User: The target is a response regulator from Geobacteraceae: MPEKTILIVDDEEMIRDVSAAMLEELGFATLAAANGPEAIRIFRDKGDGIAGVLLDMSMPIMDGIAVFKELRRIRPDVRVILASGYSEREVAESFGEVGVDGFVQKPFNLESLSAAVRRVVAPGDDMNA

The starting nanobody, numbered sequentially rather than by an antibody scheme, is: QVQLVESGGGLVQAGGSLRLSCAASGITIGKLAIGWYRQAPGKERELVAGIILIFDRTYYADSVKGRFTISRDNAKNTVYLQMNSLKPEDTAVYYCAALDLENLSAAYWGQGTQVTVSS

Modelled complex:
Amino acid sequence: MPEKTILIVDDEEMIRDVSAAMLEELGFATLAAANGPEAIRIFRDKGDGIAGVLLDMSMPIMDGIAVFKELRRIRPDVRVILASGYSEREVAESFGEVGVDGFVQKPFNLESLSAAVRRVVAPGDDMNA
Amino acid sequence: QVQLVESGGGLVQAGGSLRLSCAASGITIGKLAIGWYRQAPGKERELVAGIILIFDRTYYADSVKGRFTISRDNAKNTVYLQMNSLKPEDTAVYYCAALDLENLSAAYWGQGTQVTVSS
């Protein structure tokens, strides 16, 4: 099975570059988008090959939720991990049930990113660890 | 507080060499991902070379492969970019950027150093 591809959506260039490198060390291929409209365009073009989306919910949270809903409209089985400065409970309390597949609270590190991604999206051959 | 200070820029003729330095303070480089980015006037900033120190993993943009080499000196808490066979299109402000792998909330950026390659 070829490497699974994760679409990284984050408006900070260095974070996109490092997140991609970290996911590649975990056995994933990556694509990157700097904003919601770019992420949606890439997903319309290449969505069949995207196993999951790591979606940064920059302030305000509503932009990230809007992107998530559009991705699910395009492909209802898309696996989405939200990255947010708010906790999962705070997001749920403010906006109701979001329905995402995984969540990582910022700031996160390699361990927490790995845990969230592995739980939601099976990496290639290293899932047997 | 974390600070990154670039040095080593300047004017050089095409075919020449420069070595850029990125000296870090306030954090040990062993926990960092460090990238060299460049921005020419009117162009978007681009990643040129990078190193993720915990994995000892390097990256080079296609436009600089074989000409540029990133390296480190842990004792001096410094990362270097050796730039050989310089071309006029390498002219840009070069920035050192760092990301703490234990905290991916924000990057640290240096103020930049000018590299000018005359034809």
């Amino acid at each position: 099975m070829p490497e699974k591809t994760i679409l990284i959506v984050d408006d900070e260039e260095m974070i996109r570059d490092v997140s991609a490198a970290m996911l590649e060390e975990l056995g994933f291929a990556t694509l990157a988008a700097a904003n919601g409209p770019e992420a949606i365009r890439i997903f319309r073009d290449k969505g069949d090959g995207i196993a999951g989306v790591l979606l940064d919910m920059s302030m305000p949270i509503m932009d990230g939720i809007a992107v998530f809903k559009e991705l699910r409209r395009i492909r209802p089985d898309v696996r989405v991990i939200l990255a947010s400065g708010y906790s999962e409970r705070e997001v749920a309390e403010s906006f109701g049930e979001v329905g995402v597949d995984g969540f990582v609270q910022k700031p996160f590190n390699l361990e927490s990113l790995s845990a969230a991604v592995r739980r939601v999206v099976a990496p290639g051959d290293d899932m047997n660890a | 507080q974390v600070q990154l200070v670039e040095s080593g820029g300047g004017l050089v003729q095409a075919g020449g060499s420069l070595r850029l330095s990125c000296a870090a303070s306030g954090i040990t480089i062993g926990k960092l991902a460090i990238g060299w980015y460049r921005q020419a006037p009117g162009k978007e900033r681009e990643l040129v070379a990078g190193i993720i120190l915990i994995f000892d993993r390097t990256y080079y943009a296609d436009s600089v492969k074989g000409r540029f080499t990133i390296s480190r000196d842990n004792a001096k808490n410094t990362v270097y970019l050796q730039m050989n066979s310089l071309k006029p299109e390498d002219t840009a402000v070069y920035y050192c950027a760092a990301l703490d792998l234990e905290n991916l909330s924000a990057a640290y950026w240096g103020q930049g150093t000018q590299v000018t390659v005359s034809s």

Advisor: All structures and binding outcomes here are computed predictions, not experimental measurements.

User: The first step is Arg57→Asn in the binder's CDR2. What happens?

Advisor: The starting design has no reliable placement on the target, so Arg57's partners are unknown. Predicted affinity stays about level. The mutant's placement is also uncertain, and the start remains the running best.

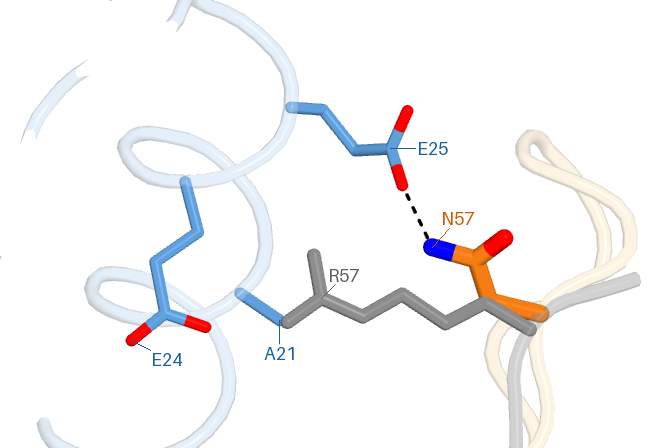
Arg57→Asn with target Ala21, Glu24 and Glu25, showing the old side chain in gray, the new one in orange and target residues in blue. Each close-up shows one of several predicted models, with close polar atoms joined by dashes; a bond that most other predictions lack is treated as absent in the text.

User: What about Ser105→Arg in CDR3?

Advisor: Ser105 has no contacts that can be trusted. The mutation makes little difference to predicted affinity and leaves the binding mode unresolved, so it is dropped.

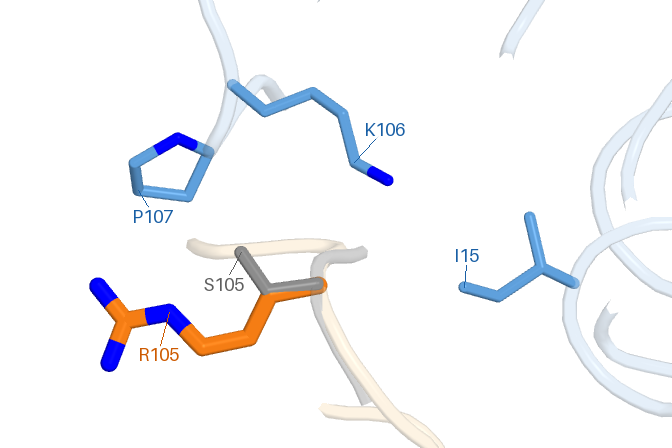
Ser105→Arg with target Ile15, Lys106 and Pro107.

User: And Ser105→Trp?

Advisor: Starting from the same serine, predicted affinity decreases. The bulky ring may be hard to accommodate, but there is no dependable structure to check that against. Serine stays.

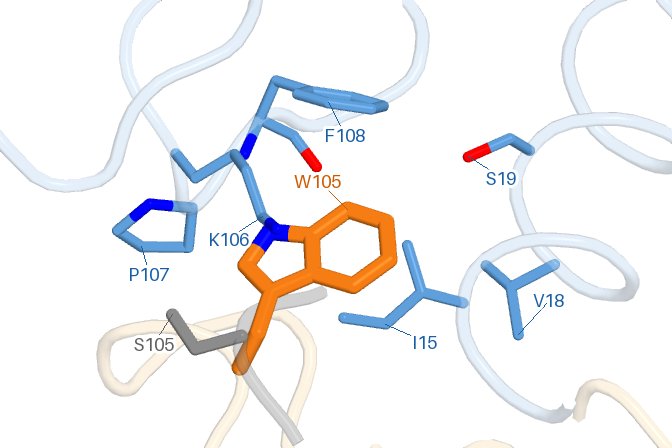
Ser105→Trp with target Ile15, Val18, Ser19, Lys106, Pro107 and Phe108.

User: What does Glu102→Gly do in CDR3?

Advisor: Glu102's partners are likewise unclear. Removing its side chain leaves predicted affinity much the same and the docking still unsettled. The running best is unchanged.

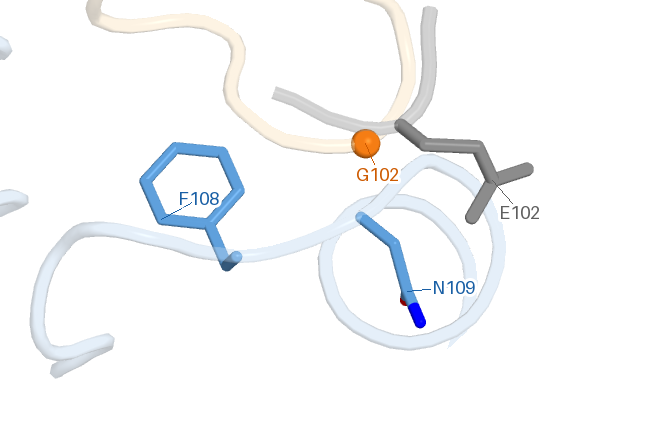
Glu102→Gly with target Phe108 and Asn109.

User: And Asn103→Ser, next door?

Advisor: Asn103 cannot be placed against the target either. Predicted affinity decreases, for reasons these uncertain structures cannot show, and asparagine is retained.

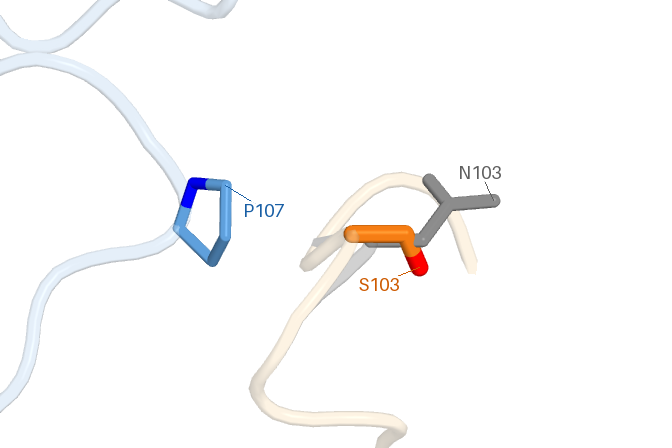
Asn103→Ser with target Pro107, the old binder overlaid on the new pose.

User: How does Ser105→Asp fare?

Advisor: The serine still has no assignable partners, and predicted affinity hardly moves. The complex remains ill defined, and neither charge at this position displaces the starting design.

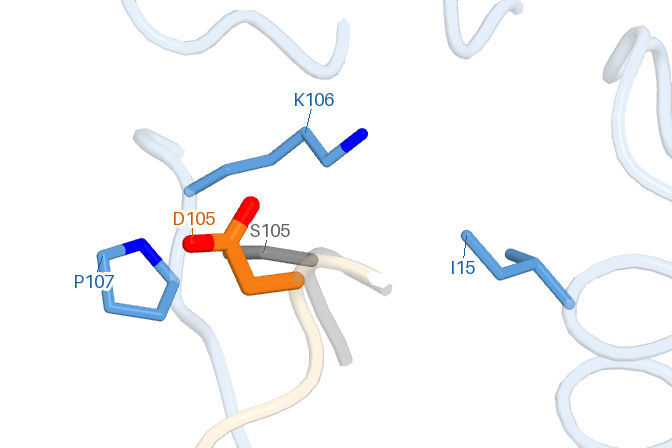
Ser105→Asp with target Ile15, Lys106 and Pro107.

User: What about Leu104→Val, also in CDR3?

Advisor: What Leu104 touches is unknown. With valine, predicted affinity increases greatly, making this the running best. The nanobody now has a well-defined pose, in which Val104 rests against target Met22 and Phe108 and forms a hydrogen bond with Phe108, backbone to backbone. Valine is shorter and β-branched, so it may favor an extended backbone that pairs with this target loop.

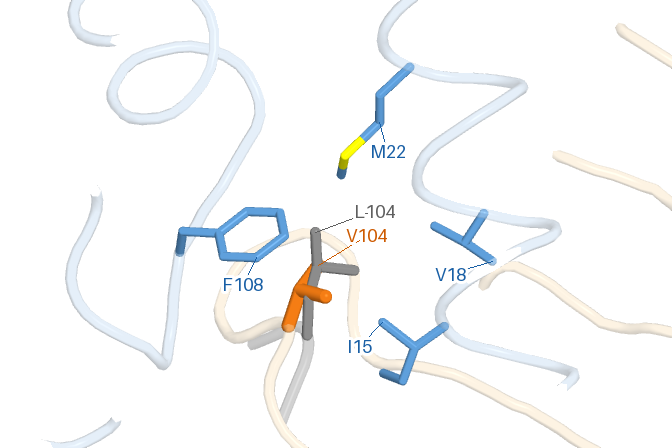
Leu104→Val with target Ile15, Val18, Met22 and Phe108.

User: On that background, what does Phe55→Tyr do in CDR2?

Advisor: Phe55 lies against target Met22, Glu25 and Leu110. Adding the hydroxyl decreases predicted affinity. Tyrosine keeps Glu25 and Leu110 but loses Met22, suggesting that a polar tip shifts the ring off this hydrophobic spot. Phenylalanine stays.

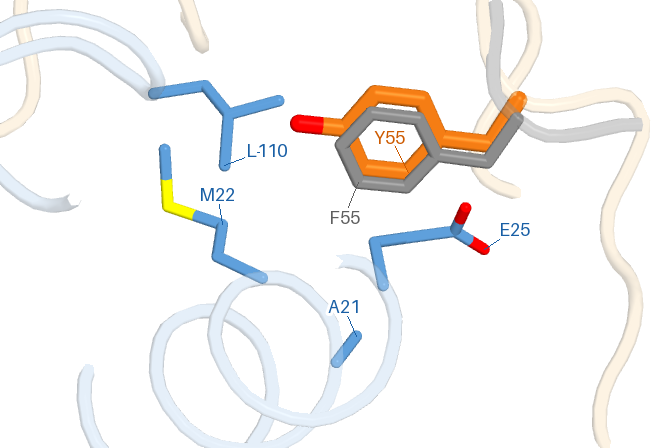
Phe55→Tyr with target Ala21, Met22, Glu25 and Leu110.

User: And Arg57→Tyr?

Advisor: In the running best, Arg57 touches target Ala21 and Glu24 and forms salt bridges with Glu24 and Glu25. Predicted affinity decreases, so the mutation is discarded. Tyrosine keeps Ala21 and hydrogen-bonds to Glu24, while binder Ala33 gains contact with target Val18. These apparently cannot replace the charge pairing.

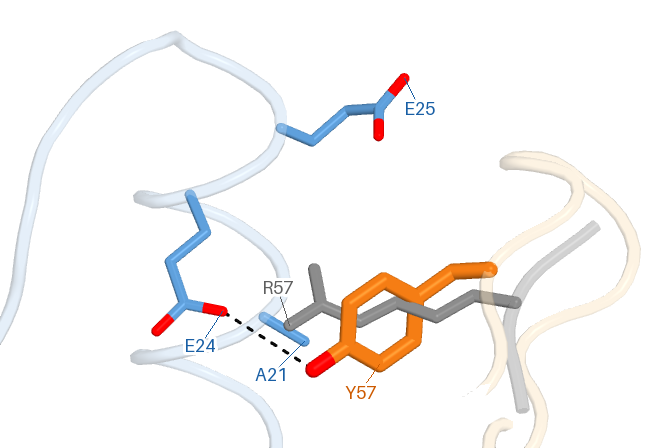
Arg57→Tyr with target Ala21, Glu24 and Glu25.

User: What follows from Leu101→Glu in CDR3?

Advisor: Leu101 sits against target Met22. Predicted affinity is roughly unchanged, and leucine is kept. Glutamate only grazes target Met22, Phe108, Asn109 and Leu110. Binder Arg57 also loses target Ala21, and binder Val104 loses Met22. The contacts do not explain why these losses cost so little.

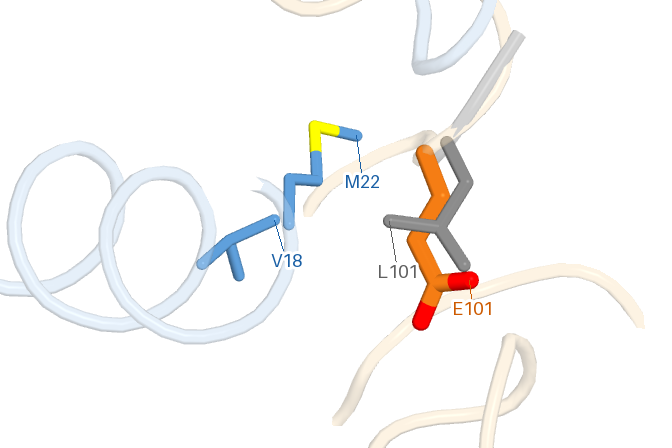
Leu101→Glu with target Val18 and Met22.

User: How about Ala107→Trp, further along CDR3?

Advisor: Binder Ala107 touches target Met14, and its backbone hydrogen-bonds to target Glu12. The step decreases predicted affinity and is not carried forward.

Tryptophan contacts target Glu12, Met14 and Ile15. Elsewhere, binder Tyr37 gains a hydrogen bond to Glu12, and binder Leu47 and Ile52 reach target Glu13 and Val18, respectively. However, the backbone hydrogen bond disappears, and binder Leu99 loses Val18. The large ring may add contacts at the expense of overall fit.

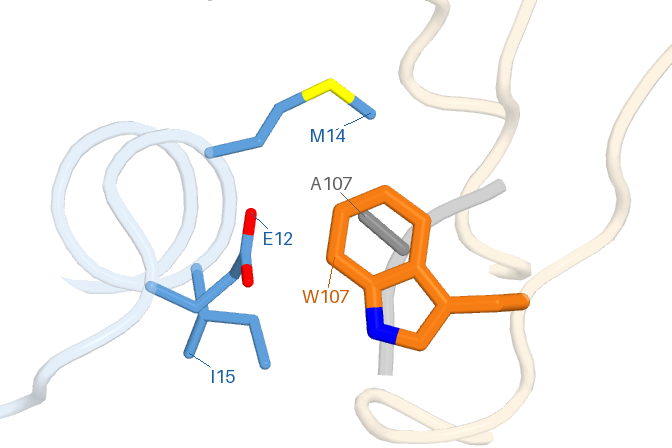
Ala107→Trp with target Glu12, Met14 and Ile15.

User: Back in CDR2, what does Arg57→Phe do?

Advisor: It removes the arginine that touches target Ala21 and pairs with Glu24 and Glu25. Predicted affinity decreases sharply, so arginine stays. Phenylalanine lies on target Ala21 and Met22, and binder Tyr59 gains Ala21, but binder Phe55 and Val104 both lose Met22.

Unlike tyrosine, this ring cannot even hydrogen-bond to the glutamates, which may explain the larger penalty. Asparagine was perhaps tolerated earlier because that design had no settled interface to disrupt.

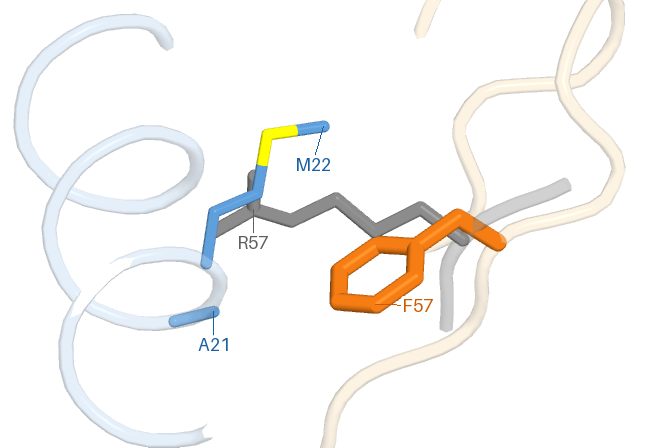
Arg57→Phe with target Ala21 and Met22, the old binder overlaid on the new pose.

User: And Ala107→Leu?

Advisor: The alanine again starts with its contact to target Met14 and its backbone hydrogen bond to Glu12. Predicted affinity increases, and Leu107 joins Val104 in the running best.

Leucine nestles against Glu12 and Met14. In the binder's framework, Tyr37 gains a hydrogen bond to Glu12, and Leu47 meets target Glu13 and Met14. The backbone bond to Glu12 is lost, as is Val104's contact with target Met22. Leucine plausibly fills the space with less crowding than tryptophan, since binder Leu99 keeps target Val18.

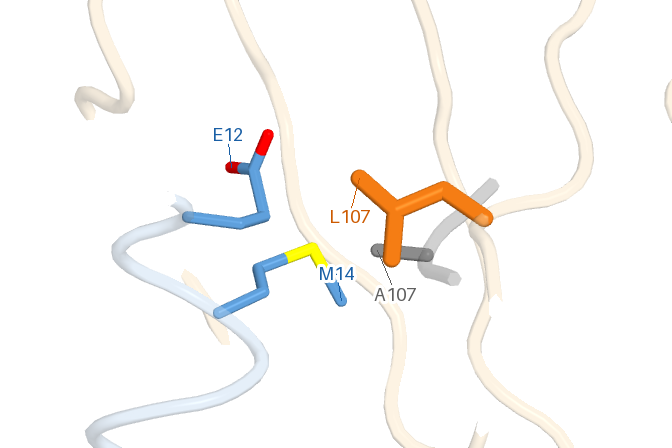
Ala107→Leu with target Glu12 and Met14.

User: What about Ile34→Met in CDR1?

Advisor: Ile34 only brushes target Met14. There is no appreciable change in predicted affinity. Methionine is just as peripheral, which probably explains the result, and it is not adopted.

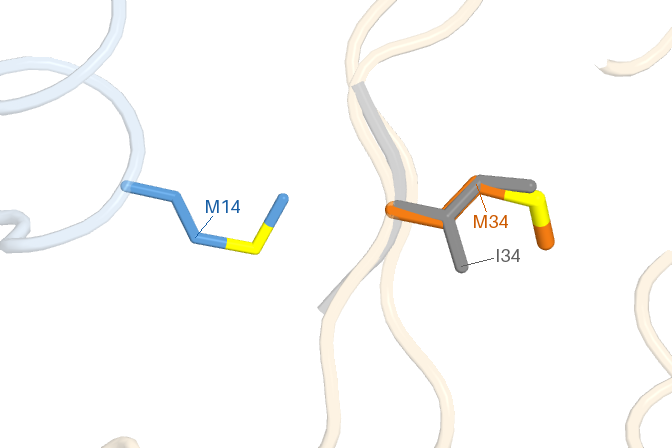
Ile34→Met with target Met14.

User: How does Leu99→Val in CDR3 turn out?

Advisor: Leu99 covers target Met14, Ile15 and Val18. Predicted affinity increases, and the running best takes on Val99. Valine keeps the same partners, while binder Val104 and Leu107 now reach Ile15 too. The shorter side chain seems to let its neighbors close around this hydrophobic helix face.

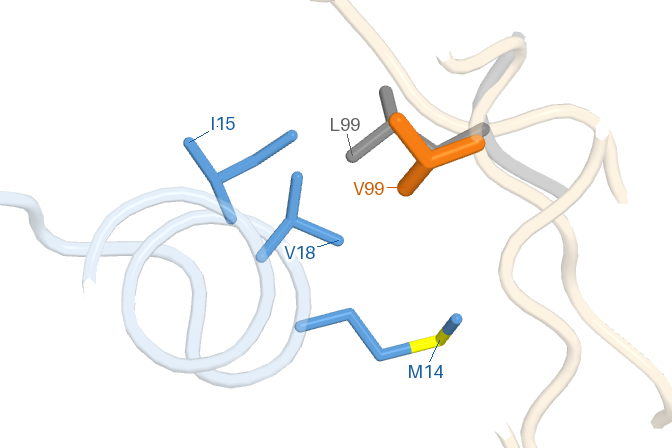
Leu99→Val with target Met14, Ile15 and Val18.

User: And Tyr59→Arg in CDR2?

Advisor: Tyr59 hydrogen-bonds to target Glu13. Predicted affinity holds about steady, so tyrosine remains. Arginine forms salt bridges with target Glu13 and Asp17 and leans on Asp17, but the cost of desolvating and ordering it may offset those gains.

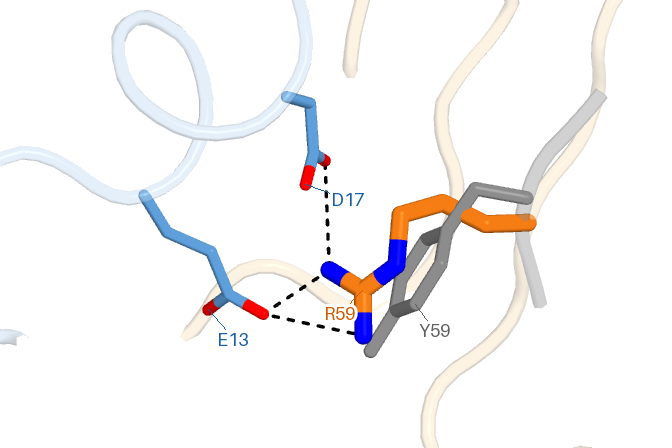
Tyr59→Arg with target Glu13 and Asp17.

User: What does Leu101→Lys do?

Advisor: Leu101 now contacts target Val18 and Met22. The result is a large decrease in predicted affinity, and leucine stays. Lysine merely skims target Met22, Phe108, Asn109 and Leu110. Glutamate did the same without a clear penalty, so lost packing alone is not an explanation. The sign of the charge may matter, or Leu101 may count for more now that Val99 and Leu107 are present.

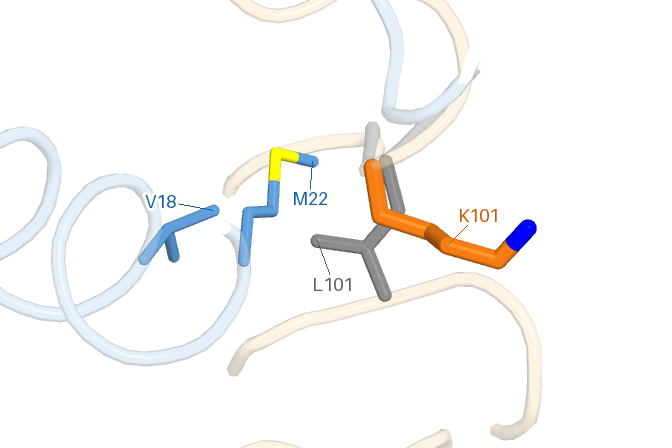
Leu101→Lys with target Val18 and Met22.

User: Which design is best overall?

Advisor: Leu99→Val/Leu104→Val/Ala107→Leu, which has a confidently modelled interface and a large increase in predicted affinity over the start. Its sequence is: QVQLVESGGGLVQAGGSLRLSCAASGITIGKLAIGWYRQAPGKERELVAGIILIFDRTYYADSVKGRFTISRDNAKNTVYLQMNSLKPEDTAVYYCAAVDLENVSALYWGQGTQVTVSS

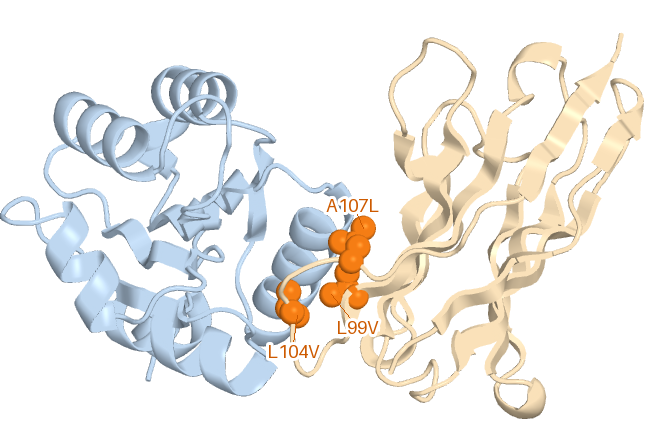
The whole final complex, with the target in pale blue, the binder in pale orange and the side chains of Leu99→Val/Leu104→Val/Ala107→Leu as orange spheres.

User: What does this target want from a binder?

Advisor: The predictions favor modestly sized aliphatic side chains in CDR3, fitted to the target's hydrophobic patch of Met14, Ile15, Val18, Met22 and Phe108. Binder Val104 brings the largest gain and pairs its backbone with target Phe108. Valine at binder position 99 and leucine at 107 each add to that gain.

In CDR2, they favor phenylalanine at 55 against target Met22, and arginine at 57 opposite target Glu24 and Glu25. Binder Tyr37, Leu47 and Tyr59 meet the target from Glu12 to Met14, while binder Glu102 reaches target Asn109, and binder Asn103 and Ser105 touch target Pro107. How much these surrounding contacts contribute is less clear.

On the binder, the predictions disfavor tyrosine or phenylalanine at 57, a hydroxyl on the ring at 55, lysine at 101 and tryptophan at 107. Tryptophan at 105 and serine at 103 also look worth avoiding, though that evidence comes from designs without a reliable pose.